The target was the TfoX N-terminal domain-containing protein from Rhodobacterales.

Target sequence: MPASPELIAHARDLFADIGEITVGGLFGGSALYVEGDVMFACIIAGTIYMKSDGTTQADFINAGSAPFTYPKANGETIVASLMSLPESASDDPDEARDWARLSYAPALKATEKKRIAKARKAAQKAAKS

Starting binder: SYSEKDLKEARKLVRAFRKALRENLPEKEVKKLVGRLFDLIEKAADGVVFNFEDLEDALKDKFEDVFKELRDVFEKVIERYPGIYQ

Predicted complex (target, then binder):
Amino acid sequence: MPASPELIAHARDLFADIGEITVGGLFGGSALYVEGDVMFACIIAGTIYMKSDGTTQADFINAGSAPFTYPKANGETIVASLMSLPESASDDPDEARDWARLSYAPALKATEKKRIAKARKAAQKAAKS
Amino acid sequence: SYSEKDLKEARKLVRAFRKALRENLPEKEVKKLVGRLFDLIEKAADGVVFNFEDLEDALKDKFEDVFKELRDVFEKVIERYPGIYQ
């Protein structure tokens, strides 16, 4: 289920000023992009998650955030690259924008990896044609 | 990239989710199907599991139709089972 229009509007307001935000679809949620394809956040099951990596995870944990998880056959999978927006930021746009700025570098790095992988797949298809 | 085995799994998942909705299966059983779905998505996306637009860009024509069906039925599953990620 895509995020509700109300929650999407709330997230746009929280993260205003970081750039033009566009919204895309996920399985069970909505993705928030800047610069067209840099996913800095997403909304899954009513929770805003921020893009993270090893450089930012401790900051999120110290603020009370948890990673996104989903069930698997032998327990659950922890998606450490998606850390919940701290509760303190939910109604504090200045704090929320600081988290979004922190998440930009991990998000850009992940996007660059996707761009390289996509270019390699396109080259493989062209070579087979 | 997706193989014929993956296409079979995707089709099985569509049928299994539809059955779960039709028969109101317990959340525990539906969670197993969700895990299988995410395993399938993760295989295809090279670690970009949840981004449907990237997934659509990567899909071949015959996989595209099945994955649209999966998305549609999964949205109904999330509506019926709001605690599925908990």

Complex structures were computed, not measured, and each binding outcome was inferred from those models and the confidence placed in their interfaces.

V48I + F50H was evaluated first, on the starting binder, and this mutant was predicted to bind about as strongly as the incumbent. Both positions sit in the loop between helices 2 and 3. Residue 48 had no lasting target contact before or after. F50 had lain against target L26, F68 and Y70, whereas H50 only grazed target K51. The loss of an aromatic contact without a predicted penalty suggests that F50 contributed little here, though the paired mutation prevents a firm assignment. The incumbent was retained.

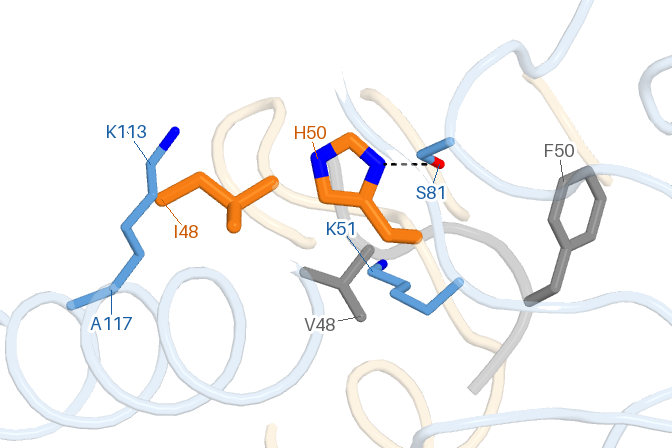
Close-up of V48I + F50H, with the old side chains in gray, the new ones in orange and target residues K51, S81, K113 and A117 in blue; the old binder is laid onto the new pose. Throughout, dashed lines are the polar contacts of just the one model drawn; the discussion ignores those that don't recur across predictions.

It was E75N whose consequences were modelled next: predicted binding held, and the incumbent stayed unchanged. E75, on helix 4, had rested against target M1 and P2. The shorter N75 made only slight contact with M1 and G28. Neither target M1 nor P2 offers a charged side chain to pair with the glutamate, which may be why losing its charge cost little.

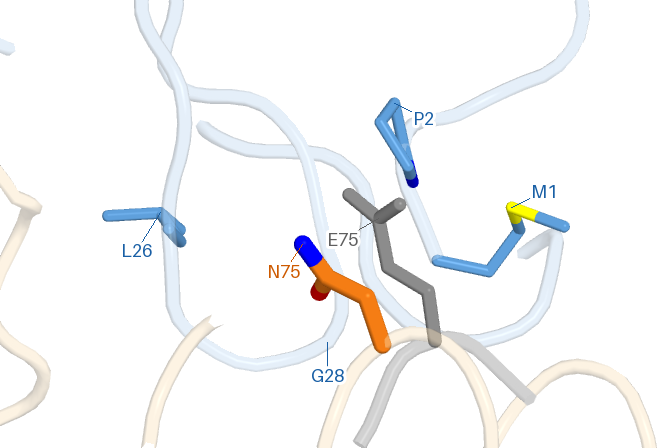
Close-up of E75N, with target residues M1, P2, L26 and G28.

The third mutant, E53L, was flagged flat for predicted affinity and was not carried forward. At the start of helix 3, E53 had brushed target G24, G25 and Y33; L53 merely brushed K118. Elsewhere, binder F38 gained contact with target F68, and F67 and L70 gained contact with F27, while N51 lost L26 and F52 lost its backbone hydrogen bond and packing with G25. These gains and losses may have offset one another.

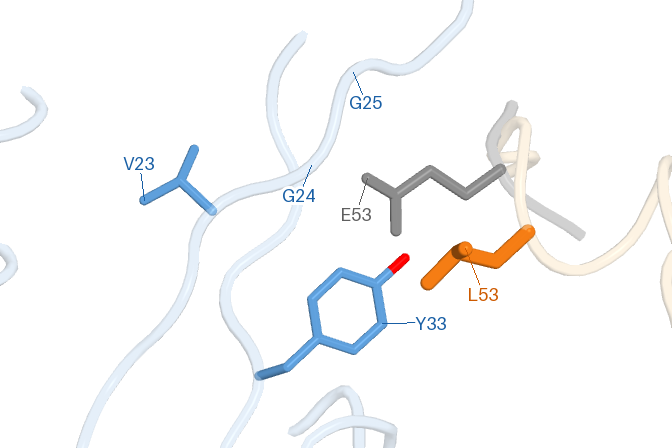
Close-up of E53L, with target residues V23, G24, G25 and Y33.

Introduced into the same starting binder, E79K was a neutral change for predicted binding, so the incumbent stood. Residue 79, on helix 4, lay against target M1 both as glutamate and as lysine. The reversal of charge probably mattered little because M1 has an uncharged side chain. Small changes appeared elsewhere: F38 reached target F68 and D39 hydrogen-bonded to Y70, but F50, F52 and D54 each lost a packing contact.

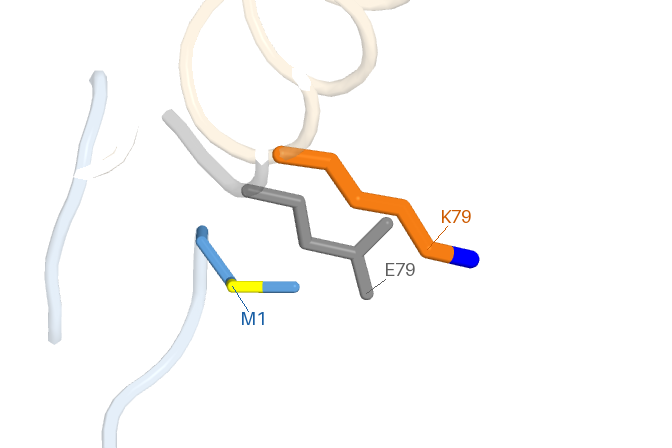
Close-up of E79K, with target residue M1.

The F38M + Y85F mutant brought no gain and no loss in predicted binding, and neither mutation was kept. On helix 2, M38 preserved the contact of F38 with target Y70. In the C-terminal loop, F85 kept Y85's packing against I44, F68 and Y70, losing only A45. Both replacements are largely nonpolar, which plausibly explains the small effect. The hydroxyl of Y85 therefore did not appear essential, at least in this combination.

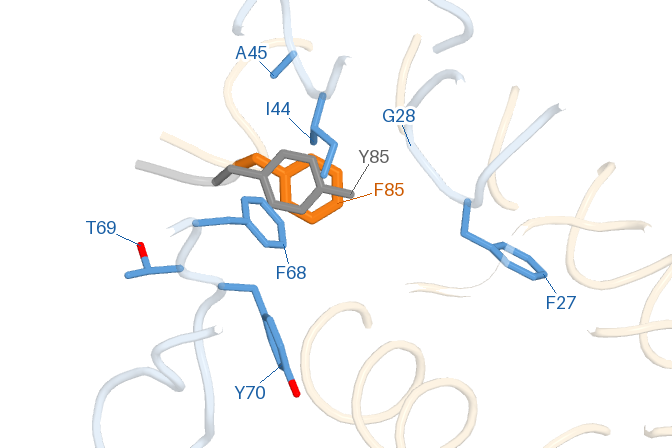
Close-up of Y85F, with target residues F27, G28, I44, A45, F68, T69 and Y70.

Relative to the incumbent, D57T seemed to leave complex formation unaffected in the prediction, and D57 was retained. This helix 3 aspartate had formed a salt bridge with target K118. T57 cannot form one, but it packed against A117 and K118. That new contact may have compensated for the lost charge pairing. F52 also lost its backbone hydrogen bond and packing with target G25, and F50 lost Y70, without a predicted net penalty.

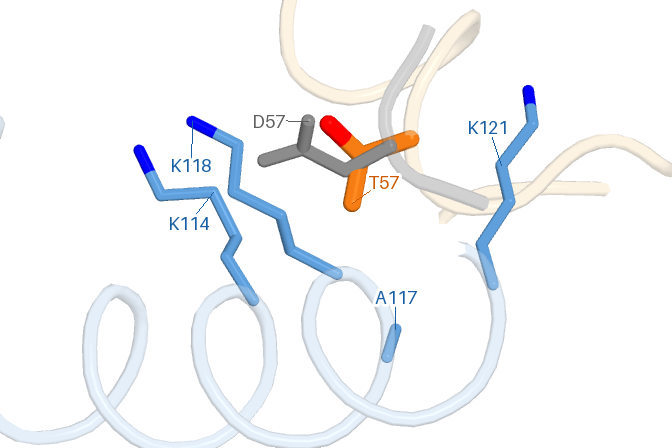
Close-up of D57T, with target residues K114, A117, K118 and K121; the old binder is laid onto the new pose.

Y85N was evaluated next, and this mutant was predicted to bind more weakly than the incumbent, which was retained. Y85 had packed against target I44, A45, F68 and Y70. No reliable placement was obtained for the mutant, so its contacts cannot be read. A small polar asparagine is probably a poor substitute for a large aromatic side chain in this mostly nonpolar pocket.

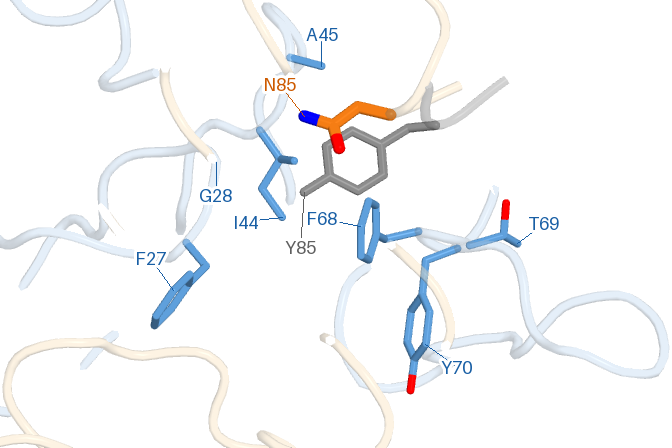
Close-up of Y85N, with target residues F27, G28, I44, A45, F68, T69 and Y70; the mutant is laid onto the earlier design's pose.

It was E42W + N51M whose joint effect was then modelled: predicted binding held, and neither mutation was adopted. On helix 2, E42 had hydrogen-bonded to target Y70; W42 instead packed against V79. In the loop, N51 had touched L26 and hydrogen-bonded to Y33, but M51 kept no lasting contact. The new nonpolar packing by tryptophan may have offset lost polar contacts, although the pair cannot be separated.

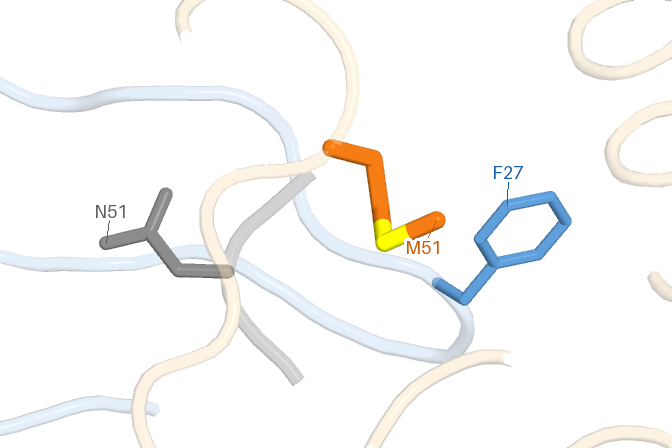
Close-up of N51M, with target residue F27; the old binder is laid onto the new pose.

F67Y was flagged strongly up for predicted affinity, by a large margin, and became the new incumbent. F67, on helix 4, had only grazed target F27, and Y67 made no lasting target contact at all. The binder's pose shifted, however. G35 gained a backbone-to-backbone hydrogen bond with target A73, and D39 gained both packing against A73 and a side-chain hydrogen bond to its backbone. F50 and N51 lost contacts. The gain is more plausibly linked to the new pose than to any direct contact by Y67; why the mutation favored that pose is not evident.

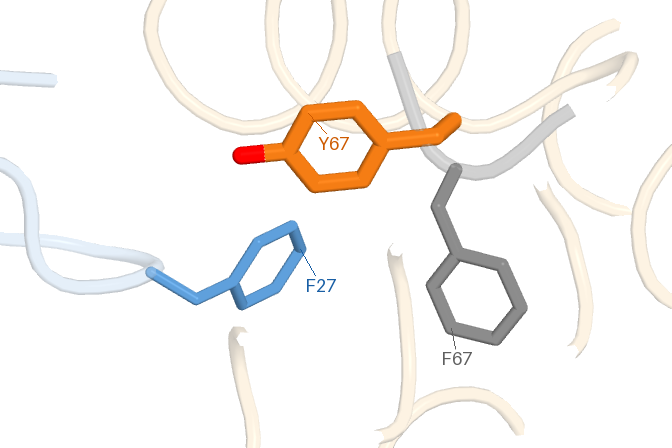
Close-up of F67Y, with target residue F27.

Introduced into the Y67 binder, E42I was a severe setback for predicted binding and was rejected. In this incumbent, E42 formed a salt bridge with target K72, hydrogen-bonded to Y70 and T77, and packed against Y70 and K72. I42 kept only the packing against Y70. The pose shifted again, and the contacts of G35 and D39 with A73 disappeared. Isoleucine can supply neither charge nor hydrogen bonds from its side chain, a likely reason for the loss.

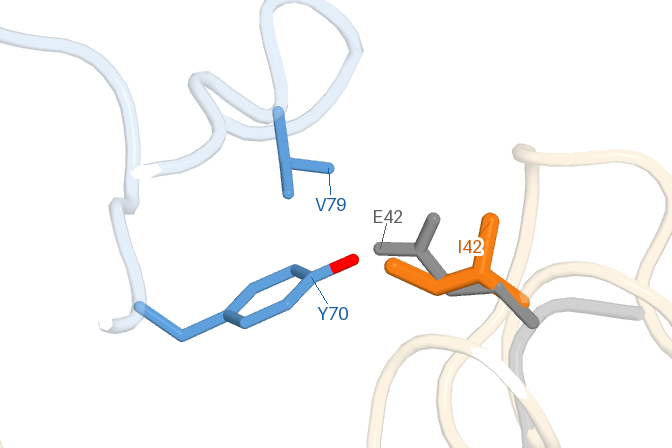
Close-up of E42I, with target residues Y70 and V79; the old binder is laid onto the new pose.

The L59Q mutant was dropped, as it was predicted to bind the target far worse. L59, on helix 3, had packed against target F27, whereas Q59 made no lasting contact and the binder adopted a different pose. Replacing a nonpolar side chain with a polar one beside an aromatic ring probably weakened this part of the interface.

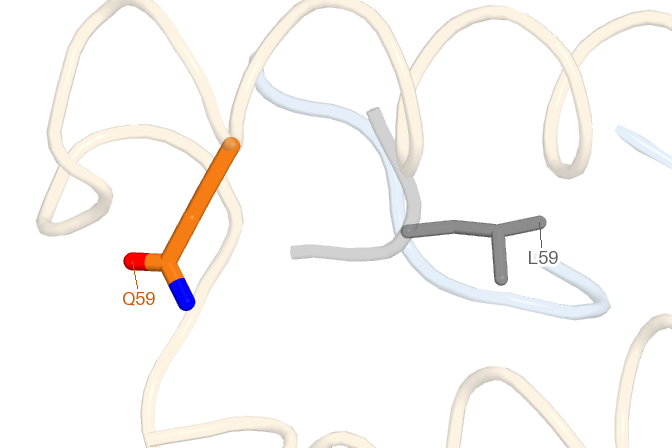
Close-up of L59Q, with the old binder laid onto the new pose; no target residue is close enough to be drawn.

Relative to the incumbent, Y85L seemed to leave predicted complex formation unaffected, and Y85 was kept. Tyrosine had packed against target I44, F68, Y70 and P71; leucine retained F68 and P71. The G35 backbone hydrogen bond with A73 and the packing of D39 there were also lost. Leucine's nonpolar bulk may have preserved enough of the contact, in keeping with the tolerated phenylalanine and the weaker asparagine at this position.

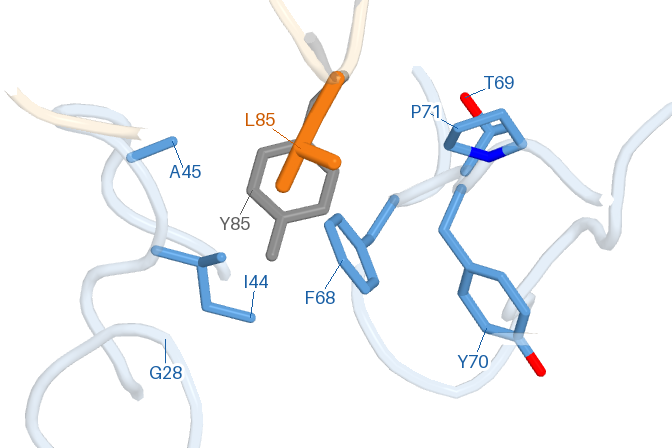
Close-up of Y85L, with target residues G28, I44, A45, F68, T69, Y70 and P71.

R71E was evaluated on the Y67 binder, and this mutant was predicted to bind more strongly than the incumbent, which it replaced. R71, on helix 4, had barely met target F27; E71 packed against it, and Y67 now did so too. E56 lost its side-chain hydrogen bond to the backbone of F27. The fuller packing around F27 may account for the improvement, but the charge reversal itself has no obvious partner among the listed contacts.

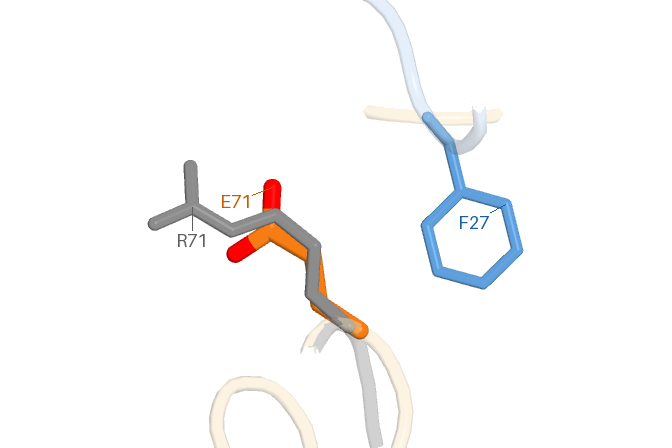
Close-up of R71E, with target residue F27.

It was E42R whose consequences were modelled next: predicted binding worsened greatly, and E42 was retained. R42 kept a hydrogen bond and packing with target Y70, but the contacts with T77 and K72 were gone, including the salt bridge. The contacts of G35 and D39 with A73 were lost as well. Arginine would be expected to repel the like-charged K72, a simple explanation that agrees with the failure of uncharged isoleucine in the same setting.

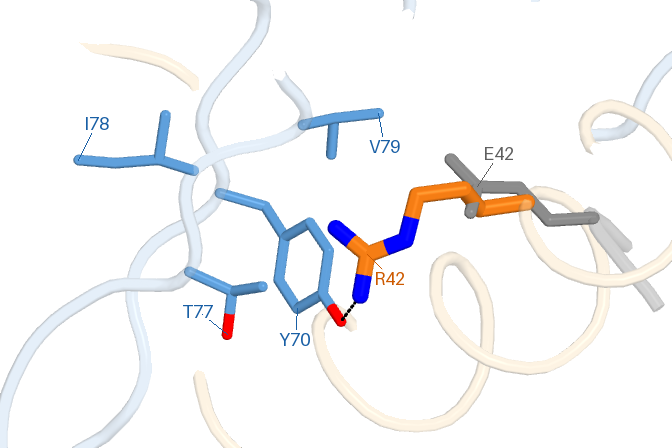
Close-up of E42R, with target residues Y70, T77, I78 and V79; the old binder is laid onto the new pose.

The A44V + F50E mutant was flagged up for predicted affinity, a plain improvement, and both mutations were carried forward. V44, on helix 2, made no lasting target contact, as was true of A44. In the loop, residue 50 kept its backbone hydrogen bond to target S81 whether phenylalanine or glutamate. V49 gained packing against T77, and E56 gained packing against G25 and a side-chain hydrogen bond to the backbone of L26, while F74 lost G28. These neighboring gains may explain the result, but neither mutation can be credited alone.

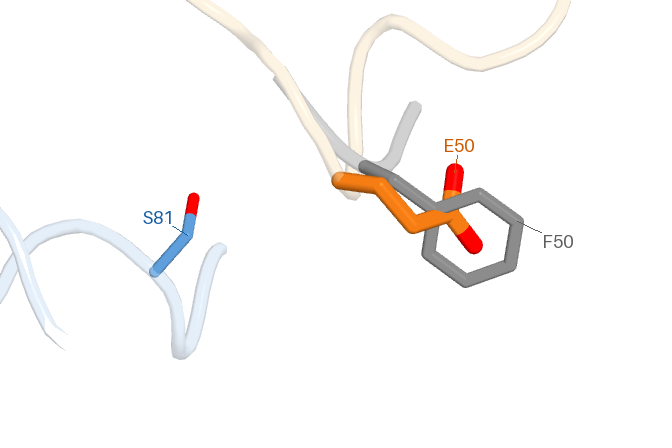
Close-up of F50E, with target residue S81.

Introduced into this newest incumbent, F38M + E53D was a severe setback for predicted binding, and neither mutation was kept. M38 still packed against target Y70. E53 had packed against M39 and formed a salt bridge with K51; D53 paired with K114 instead, while D57 lost its own salt bridge to K114. The E50 backbone hydrogen bond to S81 also vanished. Aspartate's shorter side chain may have been unable to maintain the K51 contact, but the paired design leaves the share of each mutation unresolved.

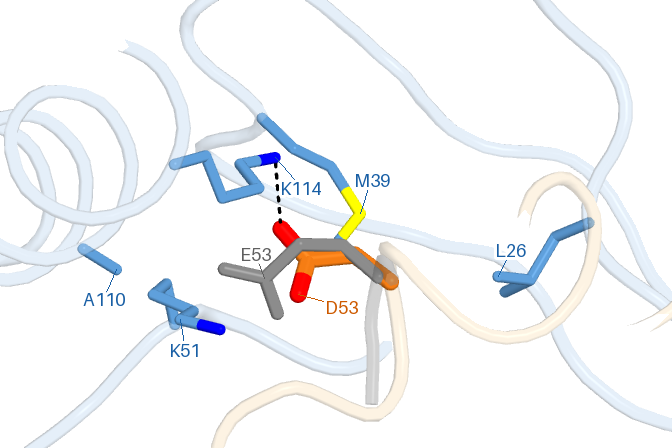
Close-up of E53D, with target residues L26, M39, K51, A110 and K114.

The best design overall was thus the binder carrying F67Y, R71E, A44V and F50E, which was predicted to bind far better than the starting binder, with a confidently modelled interface.

Final binder: SYSEKDLKEARKLVRAFRKALRENLPEKEVKKLVGRLFDLIEKVADGVVENFEDLEDALKDKFEDVYKELEDVFEKVIERYPGIYQ

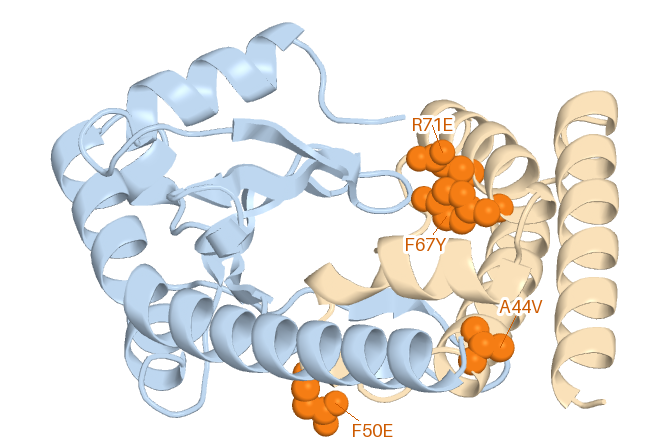
The whole final complex, with the target in pale blue, the binder in pale orange and the side chains that differ from the start shown as orange spheres.

The predictions favor a binder that combines nonpolar packing with well-placed acidic groups. Around target F27, position 59 should remain nonpolar, since glutamine was predicted to be highly damaging; L37, L55 and L70 also pack there but were not tested. Position 85 calls for a sizeable, largely nonpolar side chain against F68 and its neighbors: tyrosine, phenylalanine and leucine were tolerated, asparagine was not. Position 42 is best kept as glutamate in the improved pose, where it meets K72, Y70 and T77; isoleucine and arginine should be avoided. Tryptophan was tolerated there only in the starting pose and alongside N51M. D39 and D54, though never varied, place acids against K72 and K114. Tyrosine at 67 and glutamate at 71 were each favored, but the first has no clear contact-based explanation. Glutamate at 50 was favored only together with valine at 44. E53 is prudently retained for K51, although the evidence against aspartate is shared with F38M and leucine was neutral in the starting pose. Near target M1, positions 75 and 79 appeared tolerant in that same early pose, so they offer less promising places to seek gains.